The target is a ferredoxin-like fold domain protein resembling large ribosomal subunit protein uL30: MIAIIRMRGEAGTRRDVIDTFKMLRLKKIYSARLIEKTSQNIGMIRKIDNFAAWGEASEEIEKILEKPMGLKPPKGGLKSKKLKYPRGDIGYCGDKINDLIKKMI

The starting binder is a nanobody: QVQLQESGGGLVQAGGSLRLSCTASGRTSSTHTMGWFRQAPGKEREFVATVNLNGGLTDYADSVKGRFTISRDNAKNTVYLQMNSLKPEDTAVYYCAASRSGFPWDADEYDYWGQGTQVTVSS

Structure prediction before any mutation:
């Protein structure tokens, strides 16, 4: 399973990004959910890659995110909402997504 | 600095197959992703395929899904692009690229580029 965290709001955002977040039911900043690791779902993530953090969920995180939910702002803050992992917090971060989610519970 | 060396390009009939190779050398430990782009004459460089070097996650352009497969050999710092069922529209210069980012699709997010290898598909 892939965990996705929405990291940016709608302001100044392309329509396809807005529509993709709506389809995922990720409407607010720090909304999070799981999706299956399929080619189609990776295609959806591509559209929101600059607006989300994502990676492979652990079994623990899969239990927490059984349904889409709002997370708290991360304890200790973020490096950057503009730069991709590892320099910032955006895009694919592999299993490090689990550490980020734990800071947001 | 990372250097990338492509090989395996050439001329092939439509329906045929080719395998491209790309070997990375230099300071490769900070490289997280390798991928393939292509550029036909008069067109923009376009995404073909990518693989995350740590977890092995892959993705492909819609135009090549089901026909192309990206893979890697960690011991050799090499990625491959197996191209099957080739079509004349696959004719392009194919570029290997590497990124310090986790899984980019856009060319401007790739930090290092090879010189390119020509693939020509005749009908």
């Amino acid at each position: 399973m892939i965990a996705i965290i929405r990291m940016r709001g709608e302001a100044g955002t392309r329509r396809d990004v807005i529509d993709t977040f709506k389809m995922l039911r990720l409407k607010k900043i720090y909304s999070a959910r799981l999706i299956e690791k399929t080619s189609q779902n990776i295609g959806m993530i591509r559209k929101i890659d600059n607006f989300a953090a994502w990676g492979e969920a652990s079994e623990e995180i899969e239990k927490i995110l059984e349904k889409p939910m709002g997370l708290k702002p991360p304890k200790g803050g973020l490096k950057s909402k503009k730069l991709k992992y590892p320099r910032g917090d955006i895009g694919y971060c592999g299993d490090k997504i689990n550490d980020l989610i734990k800071k947001m519970i | 600095q990372v250097q990338l060396q492509e090989s395996g390009g050439g001329l092939v009939q439509a329906g045929g197959s080719l395998r491209l190779s790309c070997t990375a050398s230099g300071r490769t430990s900070s490289t997280h992703t390798m991928g393939w782009f292509r550029q036909a004459p008069g067109k923009e460089r376009e995404f073909v395929a990518t693989v995350n070097l740590n977890g092995g996650l892959t993705d492909y352009a819609d135009s090549v899904k089901g026909r192309f497969t990206i893979s890697r050999d960690n011991a050799k710092n090499t990625v491959y692009l197996q191209m099957n069922s080739l079509k004349p529209e696959d004719t392009a210069v194919y570029y290997c690229a590497a990124s310090r980012s986790g899984f980019p699709w856009d060319a401007d997010e790739y930090d290092y580029w090879g010189q390119g290898t020509q693939v020509t598909v005749s009908s």

The site spans the target's helical residues Ser39, Ile42 and Arg46, strand residues Trp54 and Glu56, and loop residues including Lys84, Tyr85, Pro86 and Tyr92. The nanobody meets it mainly through its CDR2 and CDR3 loops. Numbering runs sequentially along each chain, not by an antibody scheme. Every structure and binding outcome here is a computational prediction, not a measurement.

## Round 1: position 102

The first mutation puts valine in place of the binder's Gly102, a CDR3 residue that forms a backbone-to-backbone hydrogen bond with the target's Tyr85. Relative to the starting design, it seems to strongly disfavor the predicted complex and is dropped. No reliable pose emerges. A branched side chain may crowd the spot where the backbones meet.

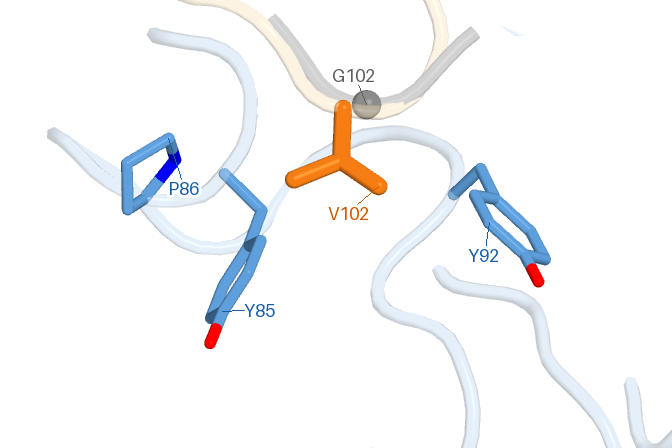
Valine in place of Gly102, overlaid on the earlier pose near the target's Tyr85, Pro86 and Tyr92, with the old residue gray, the new orange and the target blue. The close-ups each come from a single predicted structure, whose polar contacts are dashed; only those that persist from model to model count as bonds in the text.

## Round 2: position 102

Next comes serine in place of the same Gly102, Tyr85's backbone partner. Predicted binding is much lower, so glycine stays. The complex is again uncertain, suggesting that even a small hydroxyl-bearing side chain fits poorly.

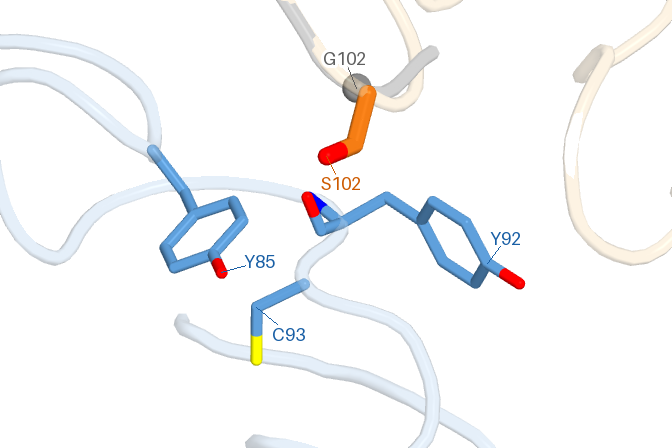
Serine in place of Gly102, overlaid on the earlier pose near the target's Tyr85, Tyr92 and Cys93.

## Round 3: position 100

Isoleucine goes in place of the binder's Arg100, a CDR3 residue close to the target's likewise positive Arg87. This yields a far looser predicted binder and is discarded. No dependable pose remains. Removing a repulsion might have helped, so the contacts do not explain the loss.

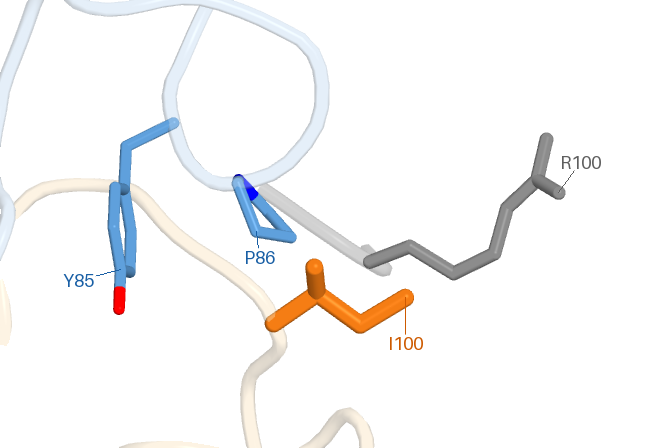
Isoleucine in place of Arg100, with the target's Tyr85 and Pro86.

## Round 4: position 101

Valine goes in place of the binder's Ser101, which only grazes the target's Lys84 and Tyr85. The mutation seems to favor the modelled complex and is carried forward. Val101 rests against Lys84, and His32 in the binder's CDR1 gains contact with the target's Pro86. Lysine's hydrocarbon stem probably suits a compact nonpolar neighbor.

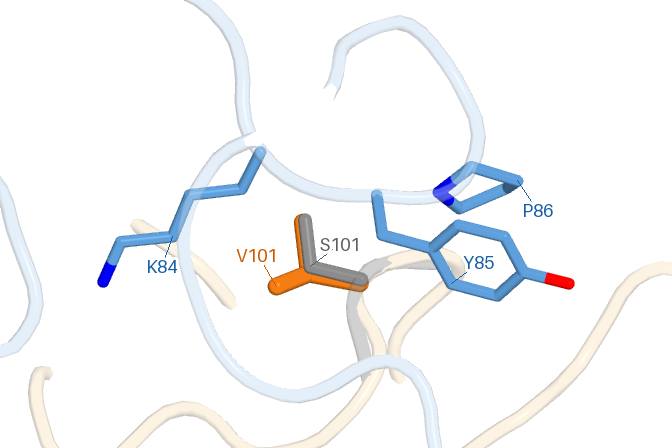
Valine in place of Ser101, with the target's Lys84, Tyr85 and Pro86.

## Round 5: positions 103 and 105

Two CDR3 mutations come together: serine in place of Phe103 and glycine in place of Trp105. Phe103 lies against the target's Trp54 and Tyr92, and Trp105 against its Arg46, Asp49 and Trp54. Predicted binding is much lower, and both are dropped. No convincing pose survives. Losing two large rings probably hollows out the interface, though their shares cannot be separated.

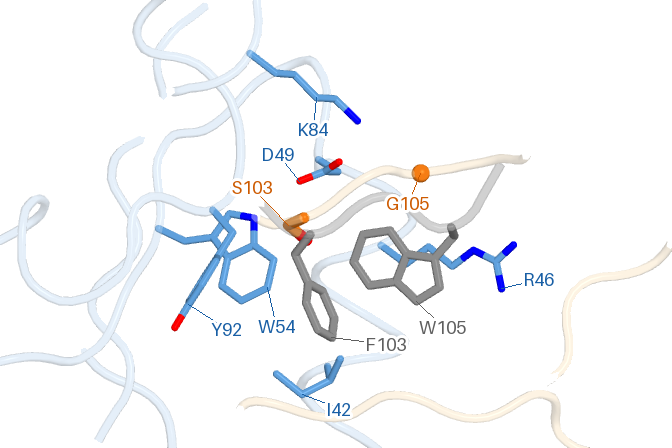
Serine in place of Phe103 and glycine in place of Trp105, overlaid on the earlier pose near the target's Arg46, Asp49, Trp54 and Tyr92.

## Round 6: position 52

Threonine goes in place of the binder's Asn52, which leans on the target's Tyr92 from CDR2. The result is a looser predicted binder, so asparagine stays. Thr52 still touches Tyr92, but Val101 shifts from Lys84 to Pro86, His32 leaves Pro86, and Gly102 loses its hydrogen bond. Branching close to the backbone may nudge the neighboring loops out of position.

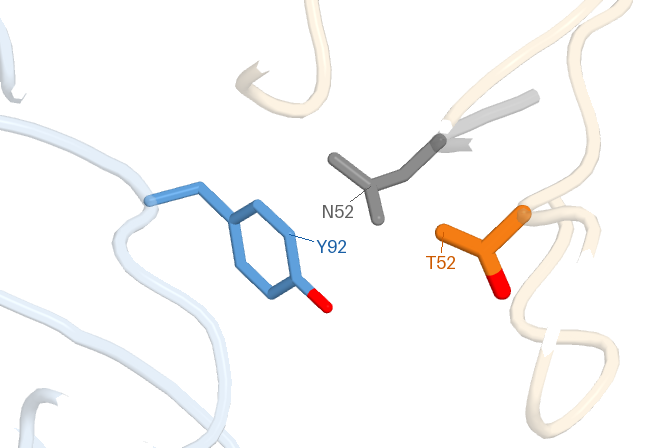
Threonine in place of Asn52, with the target's Tyr92.

## Round 7: position 52

Now phenylalanine goes in place of the binder's Asn52, beside the target's Tyr92. Compared with the best design so far, it seems to strongly disfavor the modelled complex and is set aside. The binder has no trustworthy pose, perhaps because a ring cannot fit a space suited to asparagine.

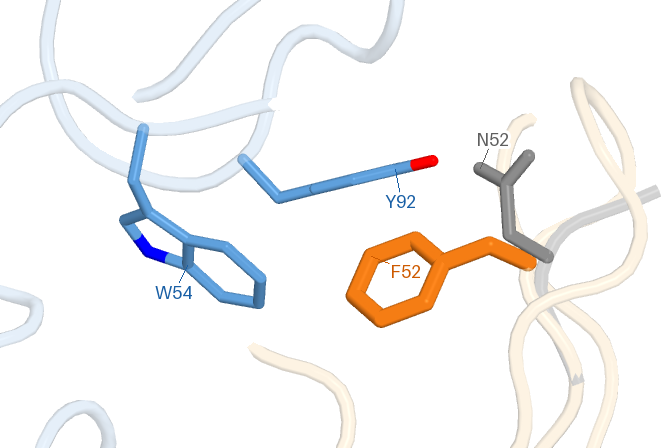
Phenylalanine in place of Asn52, overlaid on the earlier pose near the target's Trp54 and Tyr92.

## Round 8: position 55

Serine goes in place of the binder's Gly55, a CDR2 residue that just brushes the target's Tyr92. Predicted binding is higher, and Ser55 joins Val101 in the best design so far. The serine hydrogen-bonds to Tyr92, which likely explains the gain: a small polar group turns a passing contact into a specific one.

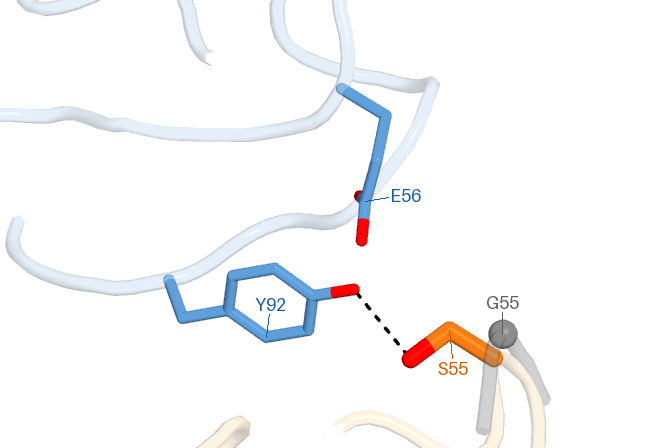
Serine in place of Gly55, with the target's Glu56 and Tyr92.

## Round 9: positions 52 and 103

The binder takes arginine in place of Asn52 and tyrosine in place of Phe103. Both original residues touch the target's Tyr92, and Phe103 also meets Trp54. The pair yields a far looser predicted binder and is discarded. No reliable pose is found. Enlarging both may overcrowd Tyr92, but this round cannot apportion the loss.

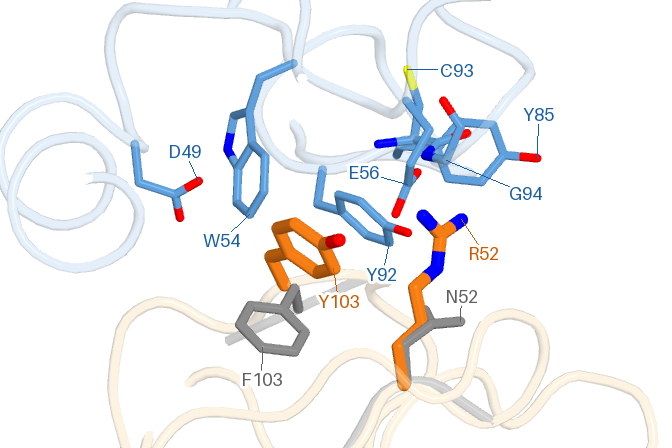
Arginine in place of Asn52 and tyrosine in place of Phe103, overlaid on the earlier pose near the target's Trp54, Glu56 and Tyr92.

## Round 10: positions 104 and 108

CDR3 takes threonine in place of Pro104 and glycine in place of Asp108. Neither original residue consistently touches the target. Together the mutations seem to favor the predicted complex, and both are kept. Thr104 only skims the target's Lys84 and Gly108 makes no lasting contact, so the contacts explain little. The loop may settle more comfortably, but neither mutation can be credited alone.

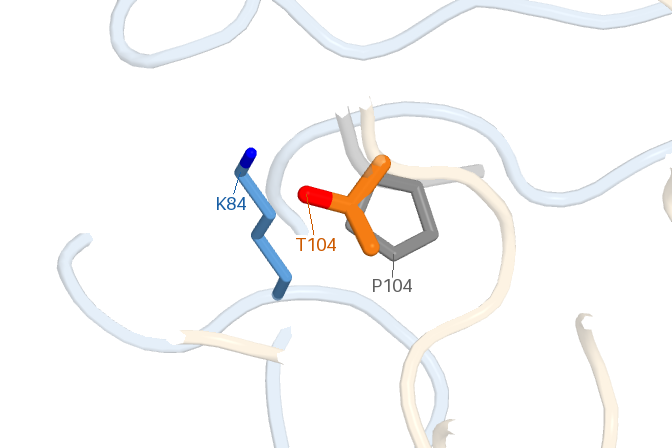
Threonine in place of Pro104, with the target's Lys84.

## Round 11: position 102

Tryptophan goes in place of the binder's Gly102, still hydrogen-bonded to the target's Tyr85. Predicted binding is much lower, and glycine stays. Trp102 keeps the bond and presses against the target's Tyr85, Pro86, Tyr92, Cys93 and Gly94. More contact need not mean a better fit, and this bulk probably strains a tight space.

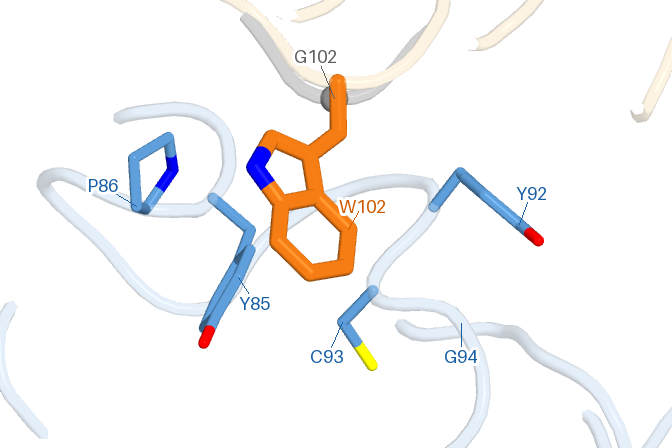
Tryptophan in place of Gly102, with the target's Tyr85, Pro86, Tyr92, Cys93 and Gly94.

## Round 12: position 102

Proline goes in place of the binder's Gly102, backbone partner of the target's Tyr85. It yields a far looser predicted binder and is dropped. Pro102 touches Tyr85, but the hydrogen bond disappears, as does His32's contact with Pro86. Proline lacks an amide hydrogen and stiffens the backbone, and either could disrupt the pairing.

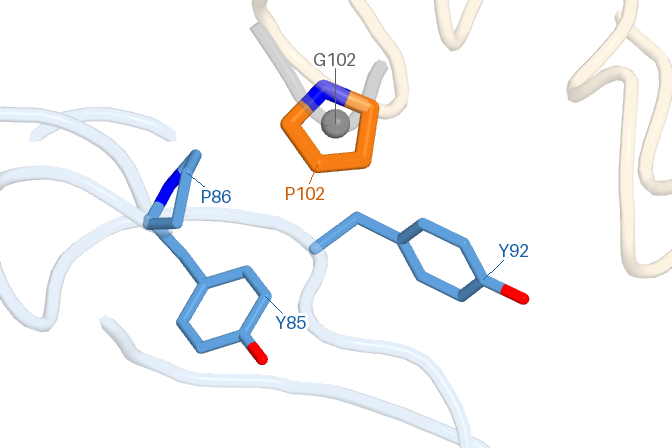
Proline in place of Gly102, with the target's Tyr85, Pro86 and Tyr92.

## Round 13: position 102

Alanine goes in place of the binder's Gly102, at the same backbone link to Tyr85. It seems to leave predicted complex formation essentially unaffected, so glycine is retained. Ala102 preserves the bond and nestles against the target's Tyr85 and Tyr92. There appears to be room for a methyl group and little more.

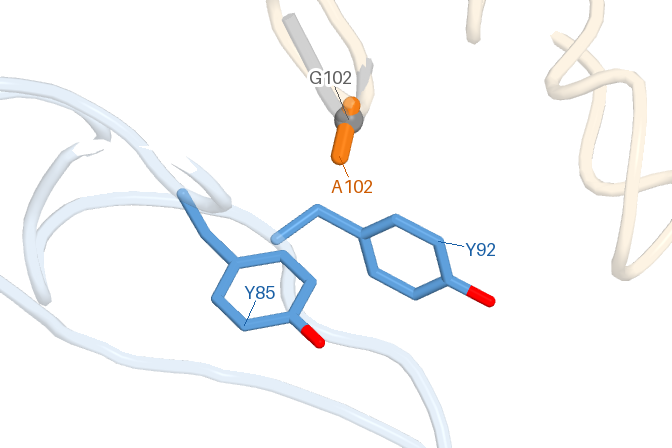
Alanine in place of Gly102, with the target's Tyr85 and Tyr92.

## Round 14: positions 32 and 55

The binder takes arginine in place of His32, which touches the target's Pro86, and glycine in place of Ser55, which hydrogen-bonds to Tyr92. Predicted binding is lower, and neither is kept. Arg32 still reaches Pro86, while Gly55 loses hold of Tyr92. Given round 8, the missing bond is a likely cause, and arginine's own effect remains unknown.

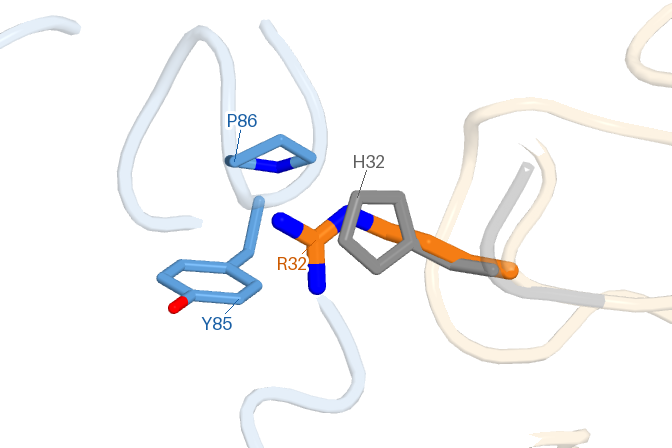
Arginine in place of His32, with the target's Tyr85 and Pro86.

## Round 15: position 103

Tyrosine goes in place of the binder's Phe103, this time alone, against the target's Trp54 and Tyr92. It yields a looser predicted binder, so phenylalanine stays. Tyr103 keeps both contacts, which leaves the loss unexplained by them. Its hydroxyl may be costly to bury among aromatic rings.

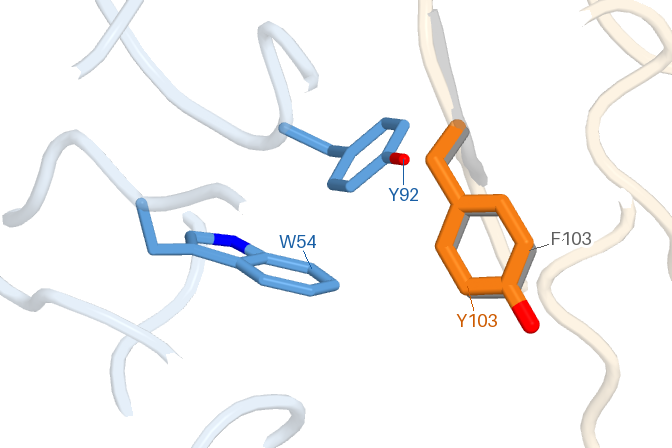
Tyrosine in place of Phe103, with the target's Trp54 and Tyr92.

## Round 16: position 101

Arginine goes in place of the binder's Val101, which rests on the target's Lys84. It seems to strongly disfavor the modelled complex and is discarded. Arg101 only grazes Lys84, Tyr85 and Pro86. The binder's His32 leaves Pro86, Gly102 loses its hydrogen bond, and Leu57 trades the target's Tyr92 for Ile42. A long, positive side chain near the target's Lys84 and Arg87 may push the binder askew.

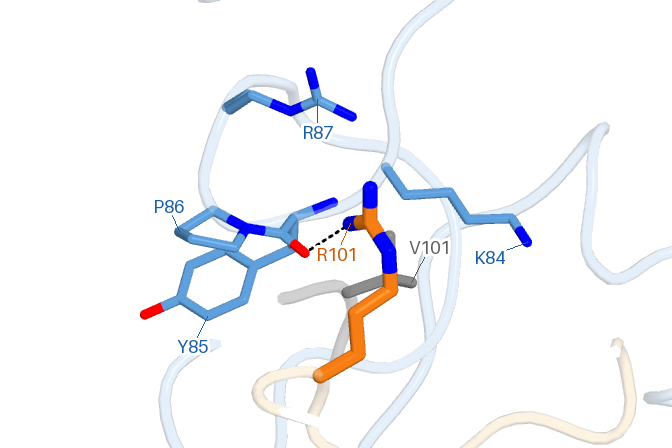
Arginine in place of Val101, with the target's Lys84, Tyr85, Pro86 and Arg87.

## The resulting design

The best design overall comes from round 10 and carries Ser55, Val101, Thr104 and Gly108. It is predicted to bind far better than the start, with a confidently modelled interface.

Its sequence is: QVQLQESGGGLVQAGGSLRLSCTASGRTSSTHTMGWFRQAPGKEREFVATVNLNSGLTDYADSVKGRFTISRDNAKNTVYLQMNSLKPEDTAVYYCAASRVGFTWDAGEYDYWGQGTQVTVSS

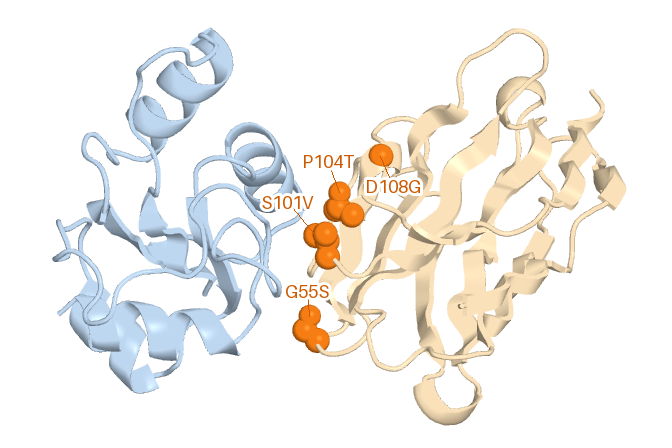
The final complex, with the target pale blue, the binder pale orange and the side chains that differ from the start as orange spheres.

## What this target wants

The predictions favor covering the target's Trp54 and Tyr92 with the binder's nonpolar Phe103 and Leu57, while Trp105 spans Arg46, Asp49 and Trp54. Near Tyr92, they favor asparagine at binder position 52 and a hydrogen-bonding serine at 55.

Along the target's Lys84 to Pro86 loop, they favor a compact nonpolar residue at binder position 101 and glycine or alanine at 102, preserving the backbone bond to Tyr85. The binder's His32 touches Pro86, Asp59 touches Ile42, and Glu109 forms a salt bridge with Lys84, though none is tested alone. Thr104 and Gly108 are supported only as a pair.

The predictions argue against anything larger than alanine at 102, arginine at 101, isoleucine at 100, branching or bulk at 52, tyrosine at 103, and removing the rings at 103 and 105 together.